User: How can a binder cover the greasy side chains on a helical surface while accommodating the charged ones beside them? My target is a pentatricopeptide repeat-containing protein from a flowering plant, and the binder is an 89-residue minibinder.

Target: MFYSSLIDGLGKAGRVDEAEKLFDEMVDKGCTRDSYCYNALIDTFAKCGKMDEALMLFKRMEEEGCDQTVYTYTILISGLFKEHRNEEALKFWEMMIDKGITPTPASFRALSTGLCLSGKVARACNSGGGI

Starting design: SPAAFIASLFAGGYNPRLVRQLAVLVRHHARTLRQLFRAIQRNLRAQRSGNPRRARRLERRVTRLIRRALRWAQAANRKYDEIKRDANQ

In silico complex, binder last:
């Protein structure tokens, strides 16, 4: 509980290495990792452009028996679109649907935003709008 | 805006035939996104009204529209690259 909040706070402050260090050391301090701590670090990595690291944590969640939630899928889909890894983002959407996880307004917003920014042309149309 | 972006390419002296082809692809992408947003709203209404069979059906339609939107975006990107290559000759 305390570790998850600290990891999230450090991630939001851009202190990615410190967030990762706390995540790694929490087991040594007798704390078990739960879905919340995984999601906090996954979100941190996705927002700073470390998508491969975020995807490795997603796999570790499953291996450790932590539930991958609609929030987990939403942050990965959003991050993949931001890095223009559109086919991977679609695969994670399909995985979420196939697992019976119900999309939320947040997951649809991530999808809609990602598709609007999914290519060089779409980015240029949005960023070139100026006023 | 897509219209402002297309206009800037015409003003920039890029090959107008290629820019017109890009404009068509951008319009198809935009139409697909509108269909997608409508399907999303219908899914959310189906969820709120407790109609899970309809919500599930709409999820599959959303997935198909995502694929289509990505294909149009990809085609638009290829055309844009062609426009830039044409300008460098």
């Amino acid at each position: 509980m305390f570790y998850s909040s600290l990891i999230d706070g450090l991630g939001k402050a851009g202190r990615v290495d410190e967030a990762e260090k706390l995540f790694d050391e929490m087991v040594d301090k007798g704390c078990t990792r739960d879905s919340y701590c995984y999601n906090a670090l996954i979100d941190t990595f996705a927002k700073c452009g470390k998508m491969d690291e975020a995807l490795m944590l997603f796999k570790r969640m499953e291996e450790e028996g932590c539930d991958q939630t609609v929030y987990t899928y939403t942050i990965l889909i959003s991050g993949l679109f931001k890095e223009h890894r559109n086919e991977e983002a679609l695969k994670f959407w399909e995985m979420m649907i196939d697992k019976g996880i119900t999309p939320t307004p947040a997951s649809f917003r991530a999808l809609s935003t990602g598709l609007c920014l999914s290519g060089k042309v779409a980015r240029a149309c949005n960023s070139g709008g100026g006023i | 805006s897509p219209a402002a972006f297309i206009a800037s390419l015409f003003a920039g002296g890029y090959n107008p035939r290629l820019v017109r082809q890009l404009a068509v692809l951008v319009r198809h992408h935009a139409r697909t996104l509108r269909q997608l947003f409508r399907a999303i709203q219908r899914n959310l209404r189906a969820q709120r009204s407790g109609n899970p069979r309809r919500a599930r059906r709409l999820e599959r339609r959303v997935t198909r529209l995502i694929r289509r939107a990505l294909r149009w975006a990809q085609a638009a990107n290829r055309k844009y690259d062609e426009i830039k290559r044409d300008a460098n000759q």

Expert: Burying nonpolar surface generally helps, provided the shapes fit and polar groups keep water or a partner. All structures and binding changes here are computed predictions, not measurements.

User: Does glutamine in place of Asn77 make the binder bind better?

Expert: No, it is predicted to bind worse. On binder helix 3, both amides hydrogen-bond to the backbone of target Lys120 and Val121. Glutamine, however, loses contact with target Gly119, and binder Asp81 loses its salt bridge to that lysine. The extra methylene may upset the spacing. The starting design remains the current lead.

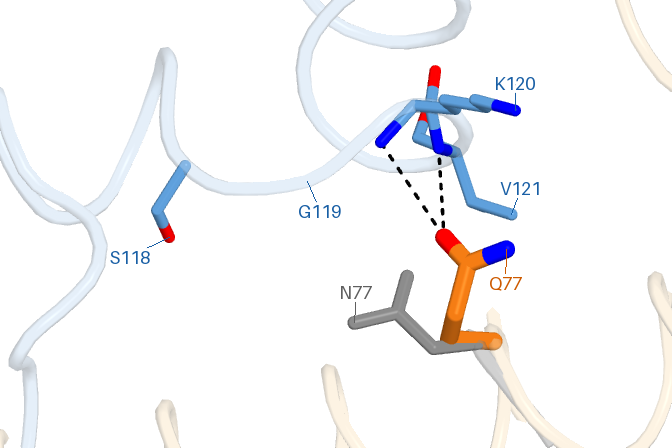
Glutamine (orange) in place of Asn77 (gray), with target Ser118, Gly119, Lys120 and Val121 (blue). In every panel, a dashed line is a polar contact in that particular model; the text goes by what most predictions agree on, which may be fewer bonds.

User: What does aspartate in place of Phe37 do to binding?

Expert: It strengthens predicted binding. The helix 2 phenylalanine only grazes target Ser112, and aspartate has no lasting contact, although binder Gln74 gains a hydrogen bond to target Glu87. Shedding a poorly buried ring may help, but the local contacts don't settle it. This substitution is carried forward.

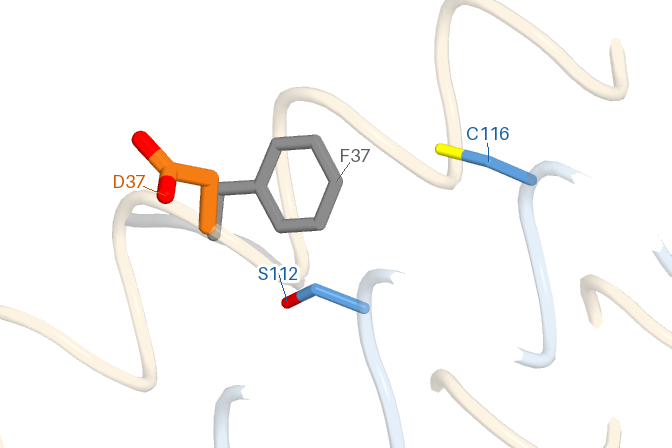
Aspartate in place of Phe37, with target Ser112 and Cys116.

User: Would glutamine in place of Ser49 hurt the binder's grip?

Expert: No, binding is expected to hold steady. Neither residue engages the target from this helix 2 position, which probably explains the indifference. Serine stays.

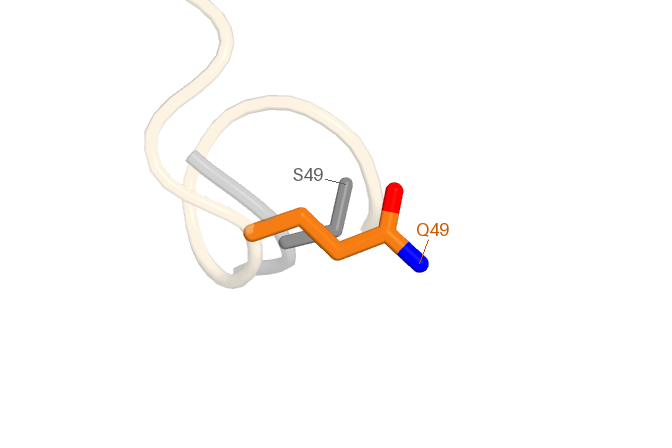
Glutamine in place of Ser49, with no target residue near enough to draw.

User: With phenylalanine in place of Leu70, does it bind more or less avidly?

Expert: Apparently neither; modelled binding looks unchanged. Either side chain reaches from helix 3 to target Asn86, Leu90 and Leu115, so the ring finds no new partner. Target Glu87 trades its hydrogen bond with binder Gln74 for a salt bridge with binder Arg67. The current lead keeps leucine.

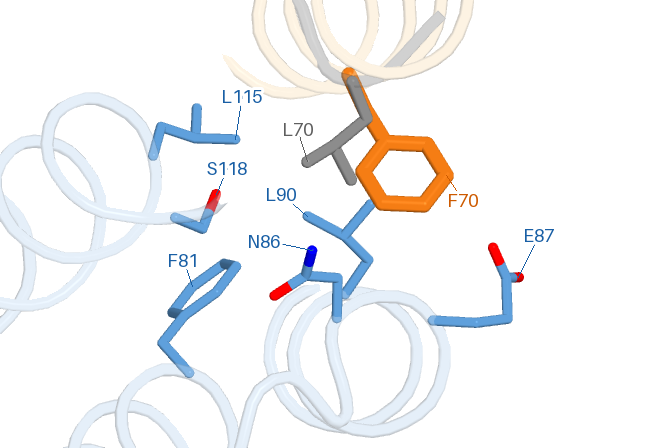
Phenylalanine in place of Leu70, with target Asn86, Glu87, Leu90 and Leu115.

User: Does arginine in place of Ile66 improve binding?

Expert: No, predicted binding is far worse. Isoleucine on helix 3 nestles against target Leu90, Trp93, Leu111 and Leu115. The arginine variant cannot be placed reliably, so its contacts are unknown, but a long, charged side chain probably fits badly among these hydrophobic groups. It is set aside.

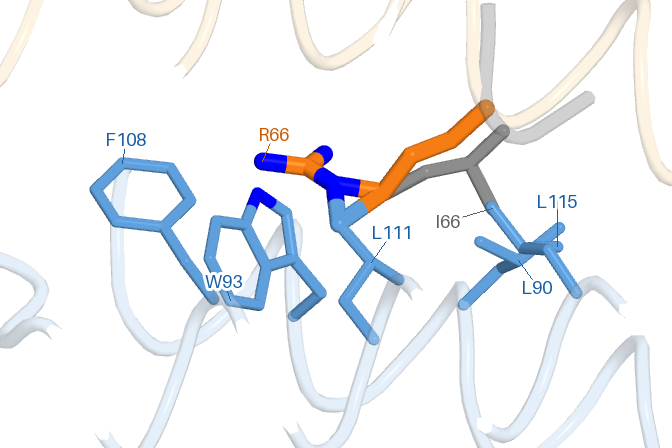
Arginine in place of Ile66, with target Leu90, Trp93, Leu111 and Leu115.

User: What does glutamate in place of Val62 do?

Expert: It greatly weakens computed binding. Valine on helix 3 touches target Trp93 and Phe108. Glutamate keeps only Phe108, and binder Thr63 also stops resting against the tryptophan. Stripping water from a carboxylate beside these rings likely costs more than new contacts from binder His29 repay. Valine stays.

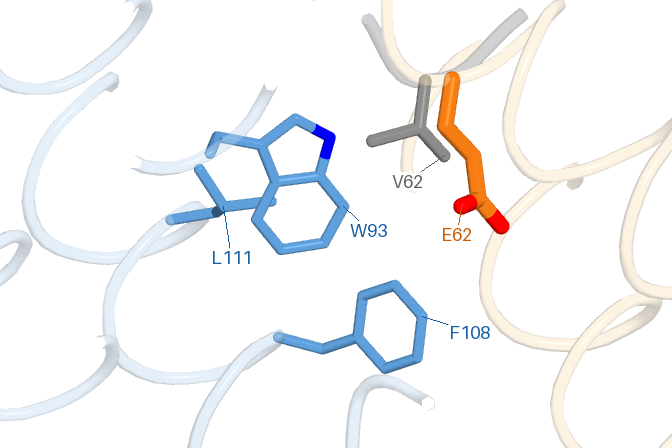
Glutamate in place of Val62, with target Trp93, Phe108 and Leu111.

User: Would aspartate in place of Leu44 hurt the grip?

Expert: Yes, it is predicted to weaken binding sharply. Leucine on helix 2 covers target Pro105 and Phe108, whereas aspartate holds on to neither. It seems too short and polar for this patch, and the current lead stands.

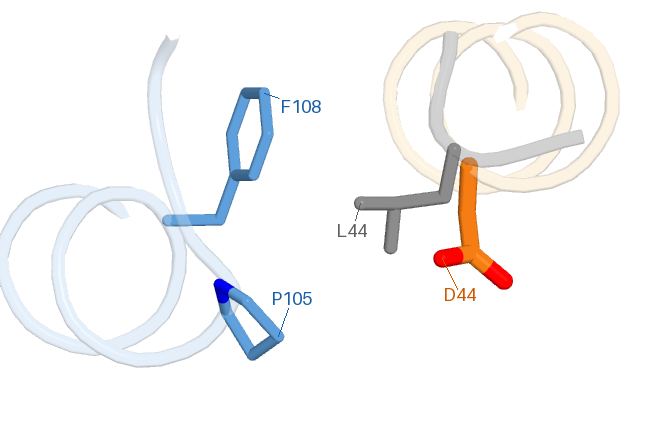
Aspartate in place of Leu44, with target Pro105 and Phe108.

User: With phenylalanine in place of Thr63, is binding more or less avid?

Expert: Far less avid, the prediction suggests. Threonine on helix 3 lies against target Trp93 and Glu94 and hydrogen-bonds to the tryptophan. Phenylalanine adds contact with target Leu90 but forfeits that bond, while binder Leu33 and Val62 lose packing. Both the missing hydroxyl and the added bulk may matter. Threonine stays.

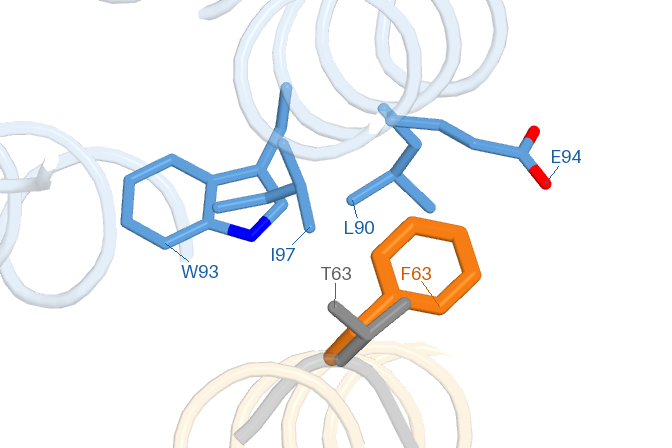
Phenylalanine in place of Thr63, with target Leu90, Trp93 and Glu94.

User: Does leucine in place of Glu59 make it bind better?

Expert: Yes, predicted binding goes up. Glutamate on helix 3 sits against target Ile97 and Pro103, neither of which offsets its charge. Leucine keeps both and reaches target Phe108, plausibly a better match for these nonpolar surroundings. Binder His29 also gains a hydrogen bond to the backbone of target Leu115. This substitution joins Asp37 in the current lead.

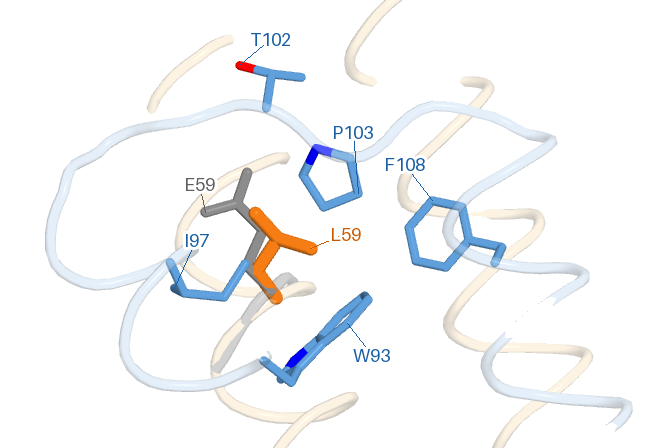
Leucine in place of Glu59, with target Ile97, Pro103 and Phe108.

User: What does serine in place of Pro2 do?

Expert: Nothing notable; computed binding holds steady. Both residues touch target Cys125 from the start of helix 1, so that contact apparently doesn't require proline's ring. The substitution is not kept.

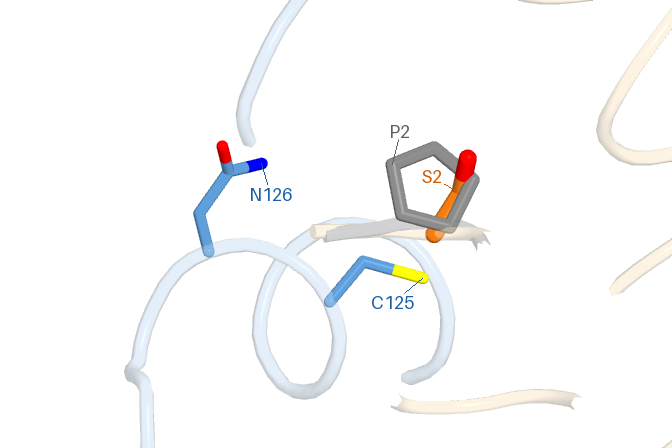
Serine in place of Pro2, with target Cys125 and Asn126.

User: Would tyrosine in place of Leu33 loosen the binder's hold?

Expert: Yes, weaker binding is expected. Leucine on helix 2 meets target Leu115 and Cys116. Tyrosine keeps the former but exchanges the latter for target Asn126 and Ile131. Meanwhile, binder Ser1 and Phe5 lose contact with target Cys125, suggesting that the larger ring disturbs its neighbours. Leucine stays.

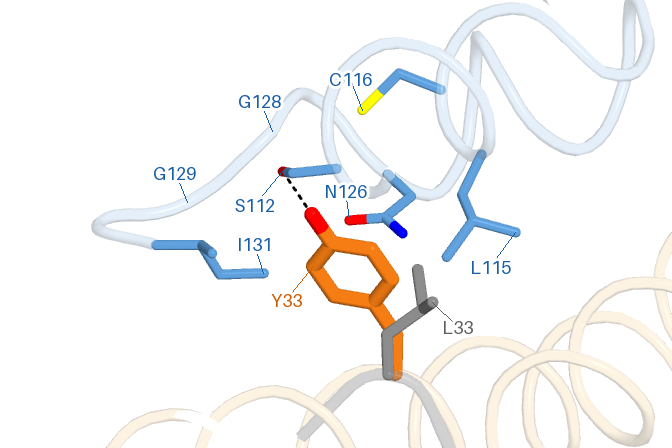
Tyrosine in place of Leu33, with target Leu115, Cys116, Asn126 and Ile131.

User: With arginine in place of Gln47, does it bind more or less avidly?

Expert: Neither, by the prediction. Both hydrogen-bond from helix 2 to the backbone of target Pro103, which may be enough even though arginine gives up contact with target Thr102. This round leaves the current lead unchanged.

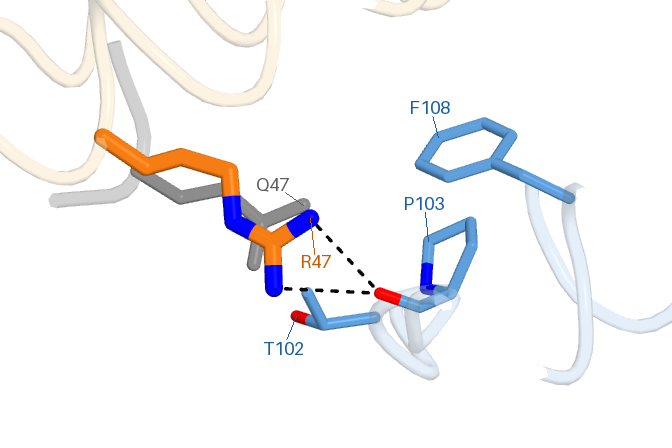
Arginine in place of Gln47, with target Thr102, Pro103 and Phe108.

User: Does alanine in place of Ile66 improve binding?

Expert: Yes, modelled binding rises. Of isoleucine's target partners, Leu90, Trp93, Leu111 and Leu115, alanine retains only Leu111. Elsewhere, binder Val26, His29 and Leu70 gain contacts with target Val121, Cys116 and Glu87, respectively. A small side chain may let the helices settle more comfortably, which would also fit arginine's poor showing here. Alanine is carried forward.

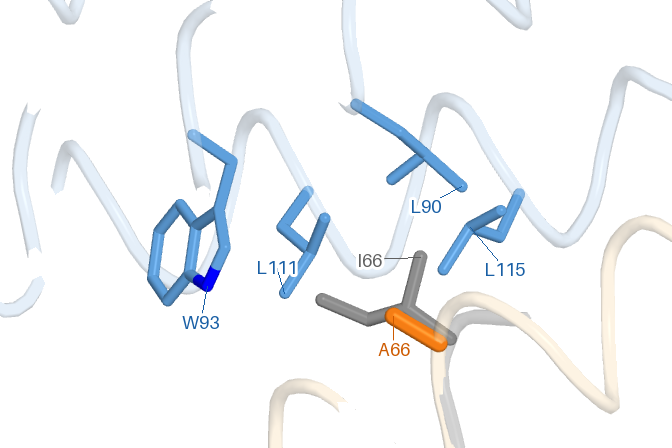
Alanine in place of Ile66, with target Leu90, Trp93, Leu111 and Leu115.

User: What does valine in place of Arg67 do?

Expert: Predicted binding stays about the same. Arginine on helix 3 forms salt bridges with target Glu87 and Glu94 and leans on target Leu90, while valine merely brushes the latter two. The bridges may barely repay the cost of taking their charges from water. Arginine stays.

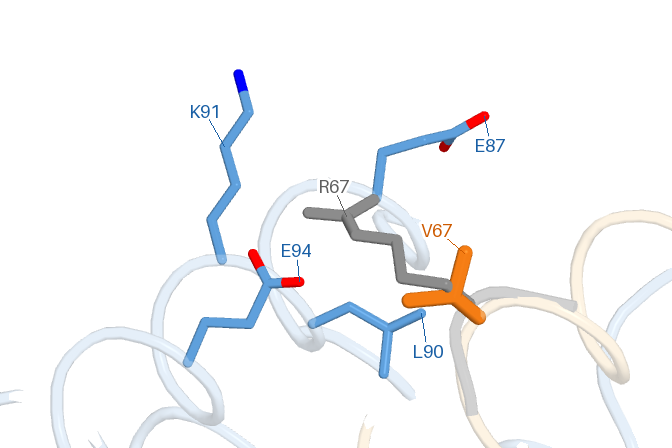
Valine in place of Arg67, with target Glu87, Leu90 and Glu94.

User: Would serine in place of Asp81 hurt the grip?

Expert: No, it is expected to hold. The salt bridge from helix 3 to target Lys120 becomes a hydrogen bond, so a neutral polar partner seems sufficient. The current lead keeps aspartate.

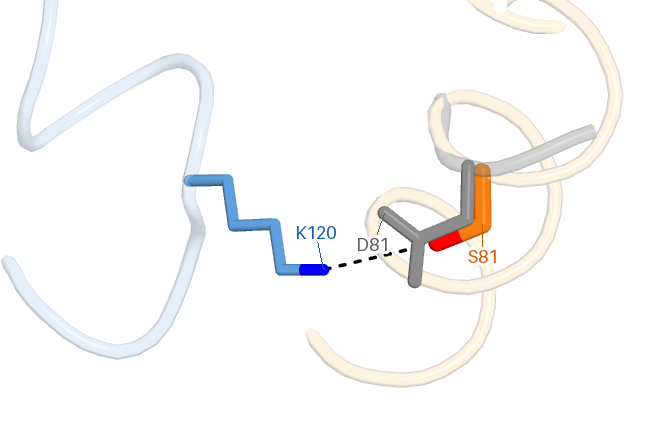
Serine in place of Asp81, with target Lys120.

User: With tyrosine in place of Leu36, is binding more or less avid?

Expert: Less avid, as modelled. Leucine on helix 2 only skims target Leu111, Ser112 and Leu115. Tyrosine presses against them and hydrogen-bonds to the serine, but binder Val26, His29 and Asn43 lose contacts while others form. The ring may shift the fit, though the contacts alone don't explain the decline. Leucine stays.

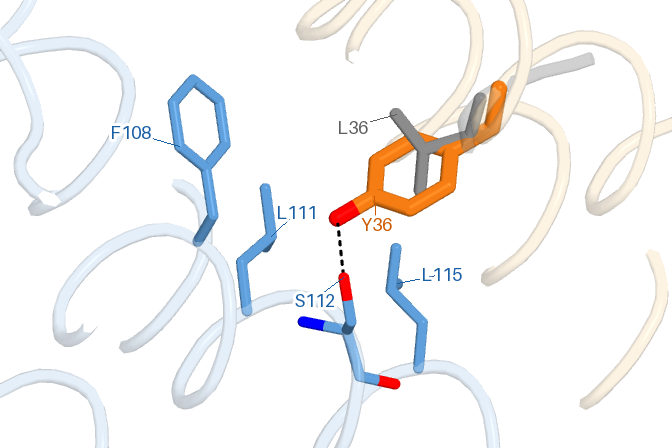
Tyrosine in place of Leu36, with target Leu111, Ser112 and Leu115.

User: Which design comes out best across the rounds?

Expert: The one combining Asp37, Leu59 and Ala66, which is predicted to bind far better than the start: SPAAFIASLFAGGYNPRLVRQLAVLVRHHARTLRQLDRAIQRNLRAQRSGNPRRARRLLRRVTRLARRALRWAQAANRKYDEIKRDANQ

Its interface is modelled with confidence, and here binder Asp37 does hydrogen-bond to target Ser112.

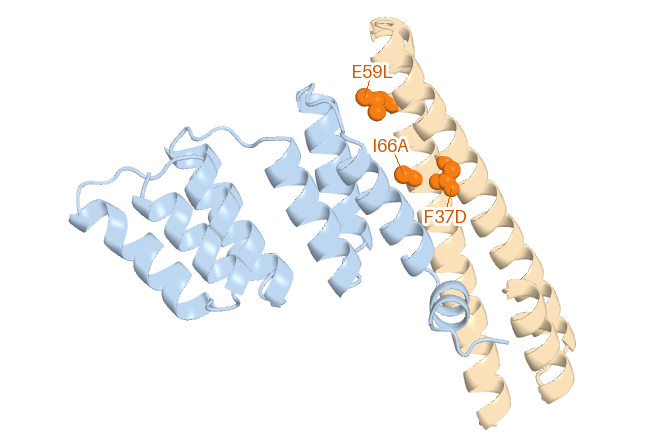
The final complex, with the target pale blue, the binder pale orange and the substituted side chains as orange spheres.

User: So what does this target want from a binder?

Expert: The predictions favor aliphatic side chains at binder positions 44 and 59, covering the target patch of Ile97, Pro103, Pro105 and Phe108. Around target Trp93 and Leu111, they favor binder valine at 62, hydrogen-bonding threonine at 63 and small alanine at 66. Binder Leu33 suits target Leu115 and Cys116, while the short amide of binder Asn77 suits the backbone around target Lys120. At binder position 37, aspartate is preferred to phenylalanine.

Binder positions 2, 47, 49, 67, 70 and 81 tolerate the substitutions tried, even those that remove salt bridges. What the predictions disfavor in the binder is a carboxylate at 44, 59 or 62, arginine at 66, a longer amide at 77, and bulky aromatic rings at 33, 36 or 63.